Designing a helical minibinder against a Fodinibius integrase SAM-like N-terminal domain

The target is the integrase SAM-like N-terminal domain-containing protein from Fodinibius, and the binder is an 81-residue helical minibinder. The site poses a mixed chemical problem: a helical surface dense with arginines, which call for acidic partners, runs into a patch of tyrosines and aliphatic side chains, which call for greasy ones. A binder has to serve both at once. Everything below about structure or binding is computed, not measured in a laboratory.

Target sequence: MGKSVLLSKIRTEIRRKEMSYYTEQTYIGWITRFIYYHNLEHPNNMGEQEVVEFLNYLVTDRDVPDFIQNQAQEAIQFLYRHVIGKPLSSLKGLIKGHTSHDYQSRSSNRKQQITPS
Starting binder sequence: MIEKIKSFLEDIAEDELELVRNGEATLEQAANGLLNIDFIMSDFEVKYISSEDEAKELIEFARRLKKESLERAAEILKELQ

Folding the sequences together gives this model.
């Protein structure tokens, strides 16, 4: 029941795919935040709705840009495809983070400050 | 609920310590990994904690857990040489 077994399994699968240490820590960070966001519910008991709710929260409440939101999405999709074994269907209702408009203004500004690990 | 959160934070810390035990993380990498605890505590703690006293207790627990885990990581690395 403890999450340490889940985390170890995630790391094993990441390493089997020969992903970098940076990717490994990034995925662990996003997956633990996803679990915490949903009241420590086990991923086996969650699905597309819970994933969309978390990813939208990152945009609506934390104002993350789309590339950070995409990173979180990739981590969670990896979890479900390779660790849980129940790949996610389409994520209906996903709100995308800010895009190239922010890059055009580039000067100083409001860069997102959410760092996943 | 607070005890479940503490156990979850302990699982996160133990997962980082296992990397150290296996020779797969430097002290700096372990310290960076343990920052995940800070991120979790800063982002979501209010959602599931309804009392200011419980929030303070959890924050103090998380801070102590990080400190002790990093000290433990340093000891493990010294032993691995």
């Amino acid at each position: 029941m403890g999450k340490s077994v889940l985390l170890s399994k995630i790391r094993t699968e990441i390493r089997r795919k020969e992903m970098s240490y940076y990717t490994e820590q990034t995925y662990i960070g996003w997956i633990t935040r996803f679990i915490y966001y949903h009241n420590l519910e086990h991923p086996n008991n969650m699905g597309e709705q819970e994933v969309v709710e978390f990813l939208n929260y990152l945009v609506t409440d934390r104002d993350v840009p789309d590339f950070i939101q995409n990173q979180a999405q990739e981590a969670i999709q990896f979890l479900y495809r390779h660790v849980i074994g129940k790949p996610l269907s389409s994520l209906k209702g996903l709100i995308k983070g800010h895009t190239s408009h922010d890059y055009q203004s580039r000067s100083s500004n409001r860069k997102q400050q959410i760092t996943p690990s | 609920m607070i005890e479940k959160i503490k156990s979850f934070l302990e699982d996160i810390a133990e997962d980082e310590l296992e990397l150290v035990r296996n020779g797969e993380a430097t002290l700096e990498q372990a310290a960076n990994g343990l920052l995940n605890i800070d991120f979790i505590m800063s982002d979501f703690e209010v959602k599931y904690i309804s009392s200011e006293d419980e929030a303070k207790e959890l924050i103090e627990f998380a801070r102590r857990l990080k400190k002790e885990s990093l000290e433990r990581a340093a000891e493990i690395l010294k032993e691995l040489q």

In the starting model, the binder's helix 1 lays F8 across the target's K3, T32, I35, Y36 and L40, while D15 and E16 form salt bridges with the target's R11. In the loop that follows, E24 pairs with R15. Helix 2 adds I40 and F44 against the tyrosine patch, and D43 pairs with R62. Each round mutates the reference, meaning the best design so far, and the reference changes only when a round is predicted to improve on it.

Round 1. The mutation is F8K, in the middle of helix 1. F8 packs against the target's K3, T32, I35, Y36 and L40. F8K is predicted to render the binder far less potent at binding the target than the reference. The model gives no trustworthy placement for K8, so its contacts can't be read. A likely reason is that a charged lysine is a poor substitute for an aromatic ring on a largely greasy surface that also holds the target's own K3.

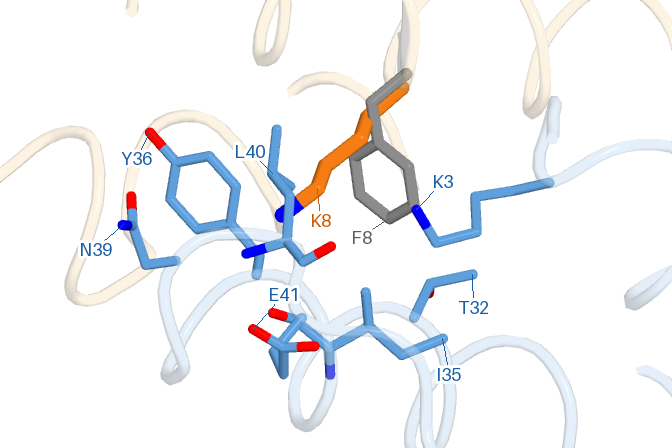
Close-up of F8K laid onto the earlier design's pose, with the old side chain gray, the new one orange and target residues including T32, I35, Y36 and L40 blue. Here and below, any dashes link polar atoms that lie close in one sampled model; the description keeps to bonds found in a majority of the models.

Round 2. Three mutations arrive together: M1V at the start of the chain, E24Q in the loop and N36G in helix 2. M1 packs on the target's N39 and L40, E24 forms a salt bridge with R15, and N36 hydrogen-bonds to T32. For this trio, relative to the reference, predicted binding deteriorates badly. The complex is not placed reliably, so there are no new contacts to compare. E24Q gives up the charge facing R15 and N36G gives up a polar side chain, but the round can't say which change matters most.

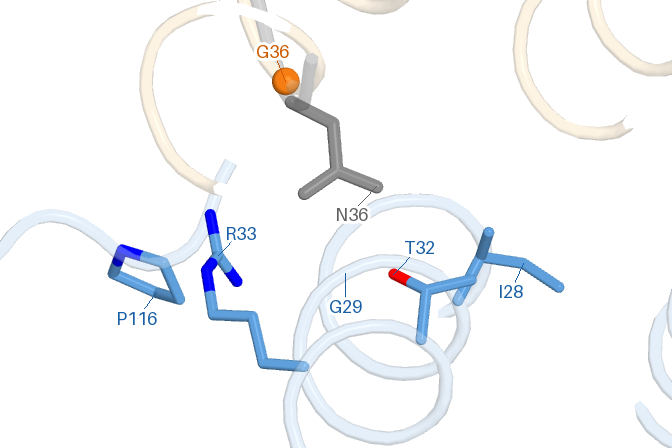
Close-up of N36G laid onto the earlier design's pose, near the target's I28, G29, T32, R33 and P116.

Round 3. E24Y changes the loop position alone. E24 holds a salt bridge with the target's R15. The sequence containing E24Y is predicted to bind the target far more loosely. Y24 has no dependable pose. Tyrosine carries no negative charge to offer the arginine, which probably accounts for much of the loss.

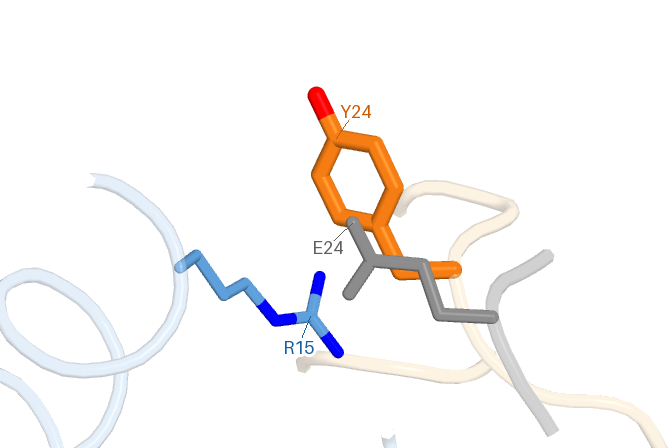
Close-up of E24Y beside the target's R15.

Round 4. F39A trims a helix 2 side chain that packs on the target's R33. Relative to the reference, F39A is predicted to make the interaction with the target stronger, so it is carried forward into the new reference. A39 makes no lasting contact, and the neighboring I40 lets go of T32. The contacts therefore shrink and don't explain the gain; at most, they suggest that an aromatic ring is not needed beside R33.

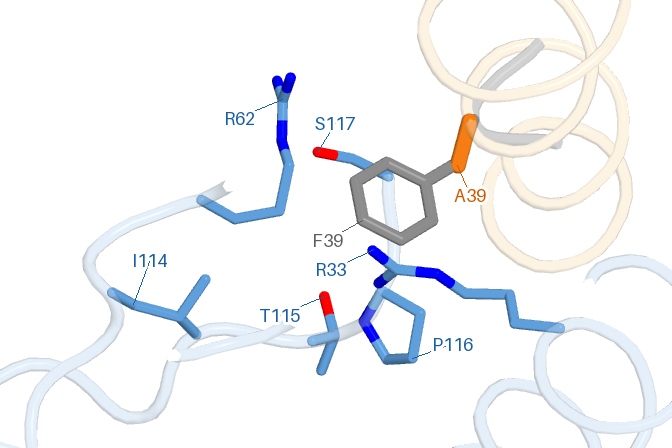
Close-up of F39A, with the target's R33, R62, I114, T115, P116 and S117.

Round 5. K4A sits near the start of helix 1, where K4 only grazes the target's L40. K4A is flagged for a possible affinity loss, and the predicted drop is large. A4 grazes L40 just as K4 did, so the contacts leave the result unexplained. The mutation does remove a positive charge, which may matter in a way the contacts don't capture.

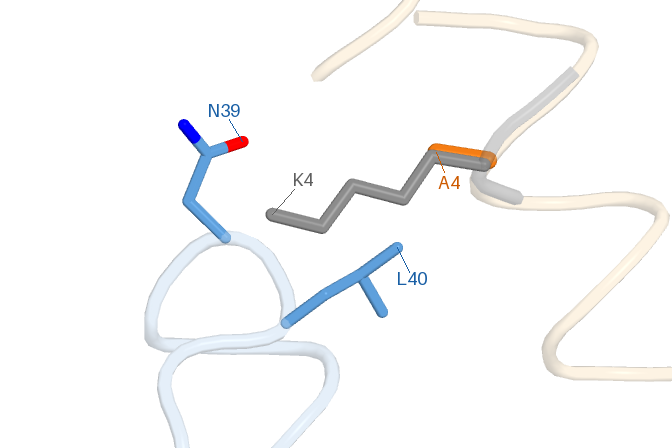
Close-up of K4A near the target's N39 and L40.

Round 6. D11E lengthens an acidic side chain in helix 1 that packs on the target's S4. On this prediction, D11E would make binding weaker. Yet E11 reaches more of the target, packing on its M1, K3 and S4 and hydrogen-bonding to the backbone of S4. More contact does not bring a better prediction here; the longer side chain may simply fit less well, though the contacts don't show why.

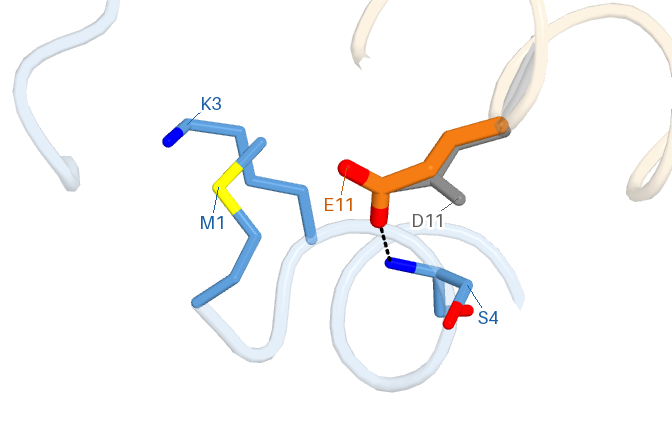
Close-up of D11E with the target's M1, K3 and S4.

Round 7. E45D shortens an acid in helix 2 that has no steady contact with the target. The change is predicted to render the binder less potent at binding the target than the reference. D45 touches nothing either, but its surroundings change: F44 loses R33 and Y57, K47 loses its hydrogen bond to the backbone of Y37, and I40 regains T32. The loss may be indirect, through these neighbors.

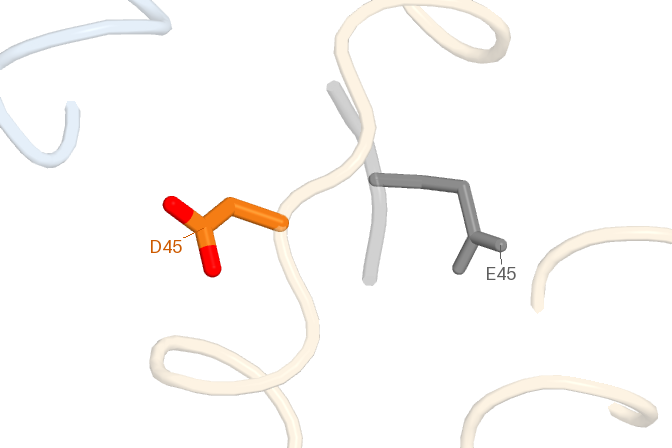
Close-up of E45D with the old binder laid onto the new pose; no target residue is close enough to be drawn.

Round 8. D15E, L35S and K47E come as a set. D15 packs on the target's L7 and R11 and forms a salt bridge with R11; L35 has no steady contact; K47 hydrogen-bonds to the backbone of Y37. Relative to the reference, predicted binding deteriorates sharply. The interface can't be modeled with confidence. K47E reverses a charge and L35S swaps a greasy side chain for a polar one, while D15E keeps its charge, but the blame can't be divided.

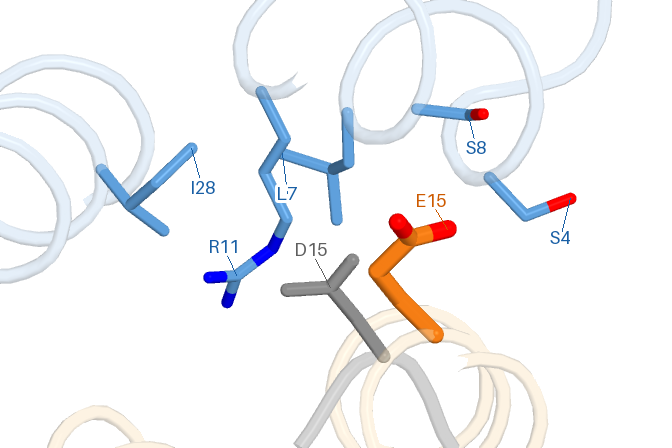
Close-up of D15E with the target's S4, L7, S8, R11 and I28.

Round 9. I12S, E24L and L35F are combined. I12, in helix 1, packs on the target's T32; E24 holds its salt bridge with R15; L35 has no steady contact. The sequence containing all three is predicted to bind the target much more loosely. Again the pose is too uncertain to read. E24L removes the charge opposite R15, as E24Y did in its own round, so it is a plausible contributor, though not a proven one.

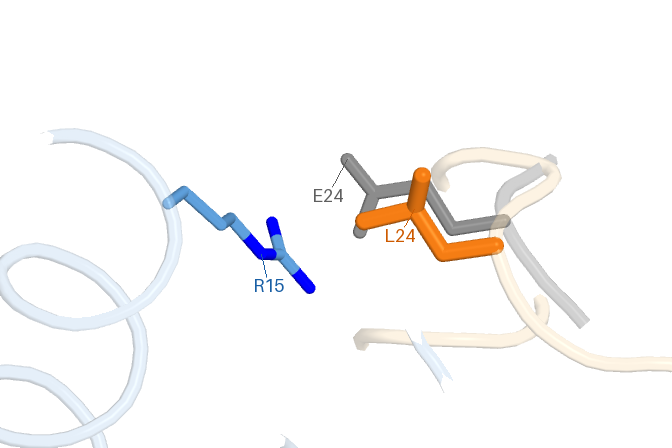
Close-up of E24L laid onto the earlier design's pose, beside the target's R15.

Round 10. F8P returns to the helix 1 aromatic that packs on the target's K3, T32, I35, Y36 and L40. Relative to the reference, F8P is predicted to make the interaction with the target far weaker. P8 keeps only Y36 and L40, and the whole pose shifts: I5 loses Y36, D11 loses S4 and D15 no longer packs on R11, while A39 and I40 pick up R33 and I40 also reaches T32. Proline is smaller than phenylalanine and disfavored inside a helix, which probably explains the disruption.

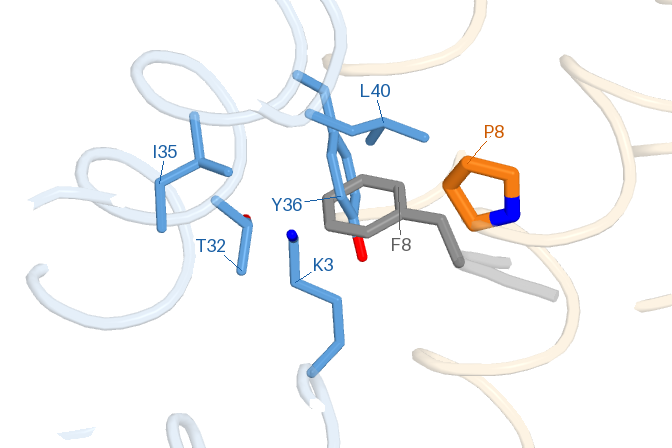
Close-up of F8P with the target's K3, T32, I35, Y36 and L40.

Round 11. K4E revisits the residue that skims the target's L40. K4E carries a flag for possible affinity loss, predicted to be large. E4 skims L40 in the same way, so the contacts are again silent. Since alanine and glutamate both fare badly, a positive charge may be what this position needs.

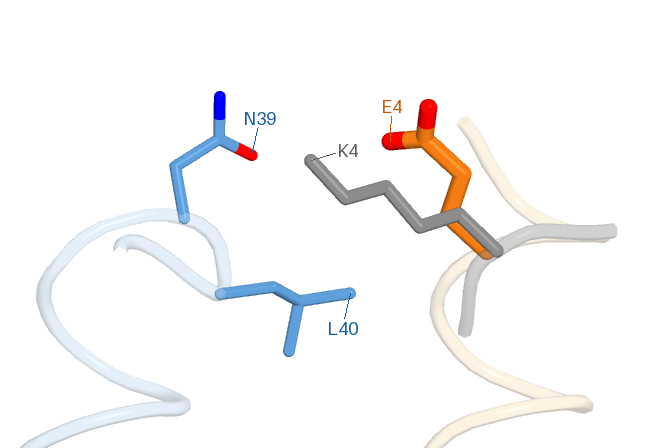
Close-up of K4E near the target's N39 and L40.

Round 12. D15E, A25P and D38E are tried together. D15 packs on the target's L7 and R11 and pairs with R11, A25 lightly touches Y21 from the loop, and D38 in helix 2 has no steady contact. On this prediction, the trio would make binding far weaker. No reliable pose emerges. D15E and D38E preserve charge, so charge loss is not the explanation; proline's rigidity in the loop is one possibility.

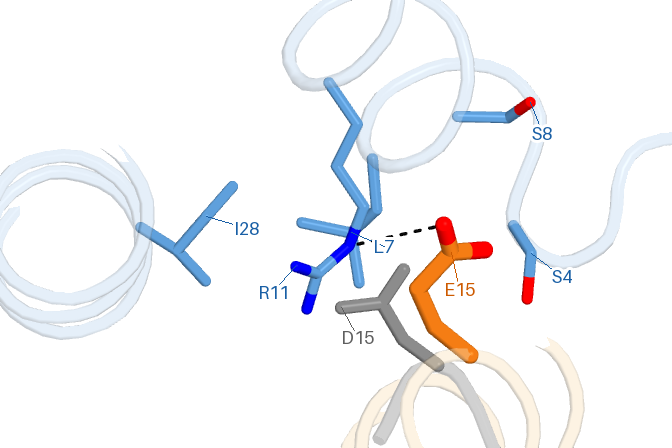
Close-up of D15E with the target's S4, L7, S8, R11 and I28.

Round 13. I40T alters the helix 2 residue that packs on the target's Y36. It is predicted to render the binder far less potent at binding the target than the reference. T40 can't be placed with confidence. Threonine is smaller and more polar than isoleucine, so it probably offers less greasy surface to the tyrosine.

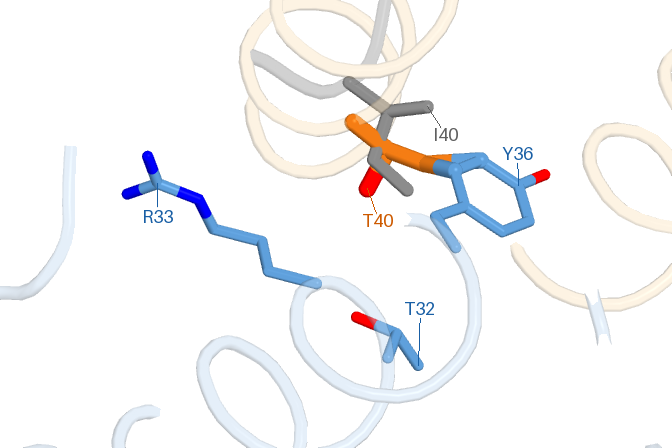
Close-up of I40T with the target's T32, R33 and Y36.

Round 14. I5M, F44E and Y48V change three contact residues. I5 packs on the target's Y36; F44 packs on R33, Y36, Y37 and Y57; Y48 packs on Y36, Y37 and N39 and hydrogen-bonds to their backbone. For this set, relative to the reference, predicted binding deteriorates heavily. The model has no firm answer for the new contacts. Y48V removes a hydrogen-bonding group and F44E puts a charge among tyrosines, but their shares can't be separated.

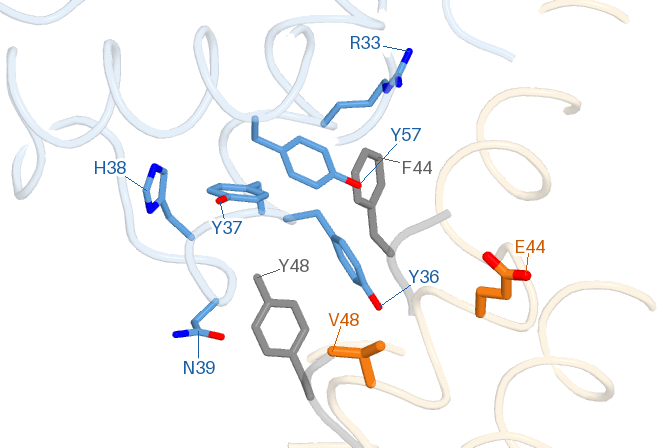
Close-up of Y48V and F44E laid onto the earlier design's pose, with the target's R33, Y36, Y37, H38, N39 and Y57.

Round 15. K4R, E18D and F44T are made together. K4 brushes the target's L40, E18 in helix 1 has no steady contact, and F44 packs on R33, Y36, Y37 and Y57. The sequence containing them is predicted to bind the target far more tightly, and all three are carried forward. R4 now packs on L40, and T44 hydrogen-bonds to Y36. Nearby, L19 gains Y21, S42 hydrogen-bonds to R62 and D43 packs on Y36, while D11 loses S4 and Y48 loses Y37. Polar contacts may be replacing greasy ones in helix 2, but no single mutation can claim the gain.

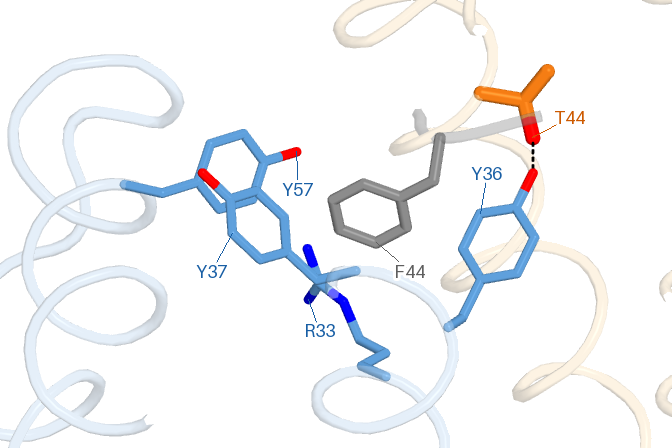
Close-up of F44T with the target's R33, Y36, Y37 and Y57.

Round 16. I12V, D15E and I49W are grouped. I12 packs on the target's T32, D15 packs on L7 and pairs with R11, and I49, in the loop after helix 2, has no steady contact. Relative to the reference, the group is predicted to make the interaction with the target far weaker. The new side chains have no settled positions. I12V trims greasy bulk and I49W adds a large aromatic, but the result can't be assigned to either, or to D15E.

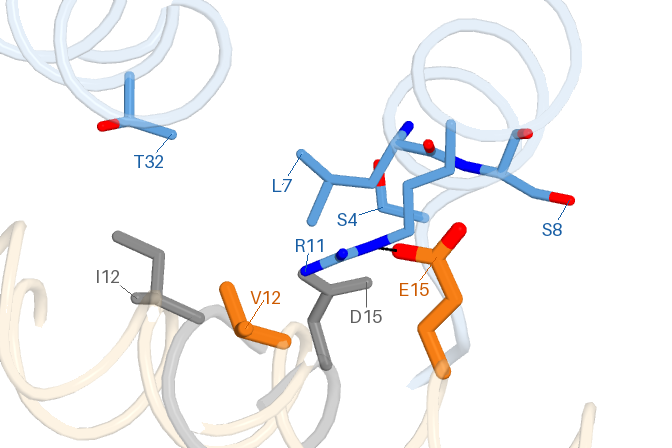
Close-up of D15E and I12V with the target's S4, L7, S8, R11 and T32.

Round 17. D11E, I12V and G33N are tested as one. D11 lightly touches the target's K3, S4 and L7, I12 packs on T32, and G33 in helix 2 grazes Q25. The set is flagged for a possible affinity loss, predicted to be large. Its pose is not dependable. D11E was also predicted to weaken binding on its own, against an earlier reference, so it may contribute here; G33N adds bulk where there was none, but its effect is not isolated.

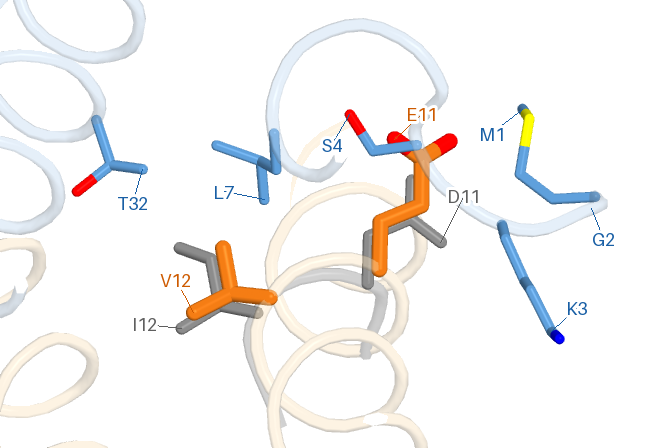
Close-up of D11E and I12V with the target's M1, G2, K3, S4, L7 and T32.

The overall best is the design from round 15, which carries K4R, E18D, F39A and F44T and is predicted to bind far better than the start.

Final binder sequence: MIERIKSFLEDIAEDELDLVRNGEATLEQAANGLLNIDAIMSDTEVKYISSEDEAKELIEFARRLKKESLERAAEILKELQ

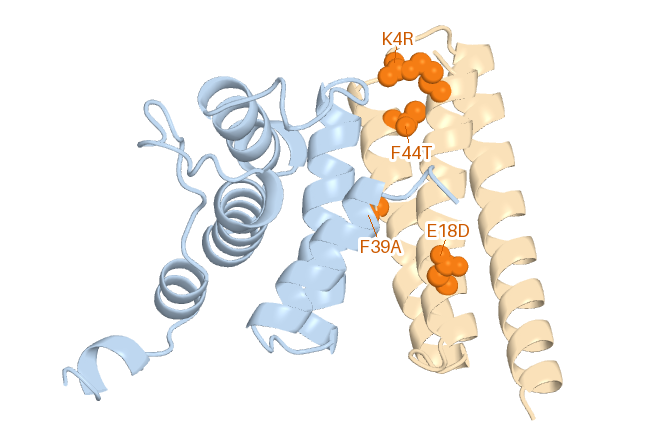
The whole final complex, with the target pale blue, the binder pale orange and the side chains that differ from the start shown as orange spheres.

What this target wants, as far as the predictions go, is a greasy core framed by acids. At position 8 they favor phenylalanine against T32, I35, Y36 and L40, and disfavor lysine or proline. At position 40 they favor isoleucine over threonine. Position 24 should stay acidic to face R15, since tyrosine alone is predicted to be costly. D15 and E16 meet R11, and D43 meets R33 and R62. Keeping aspartate at 15 looks prudent, because glutamate appears only in groups that fare badly, though it is never tested alone. The predictions also prefer aspartate at 11. Position 4 seems to want a positive charge: alanine and glutamate each do poorly, while arginine appears in the best design, alongside other changes. Helix 2 does not seem to need an aromatic at 39, and threonine is tolerated at 44 in that same combination. The things to avoid are losing the acid opposite R15, putting lysine or proline at position 8, and assuming that a design with more modeled contacts will be predicted to bind better.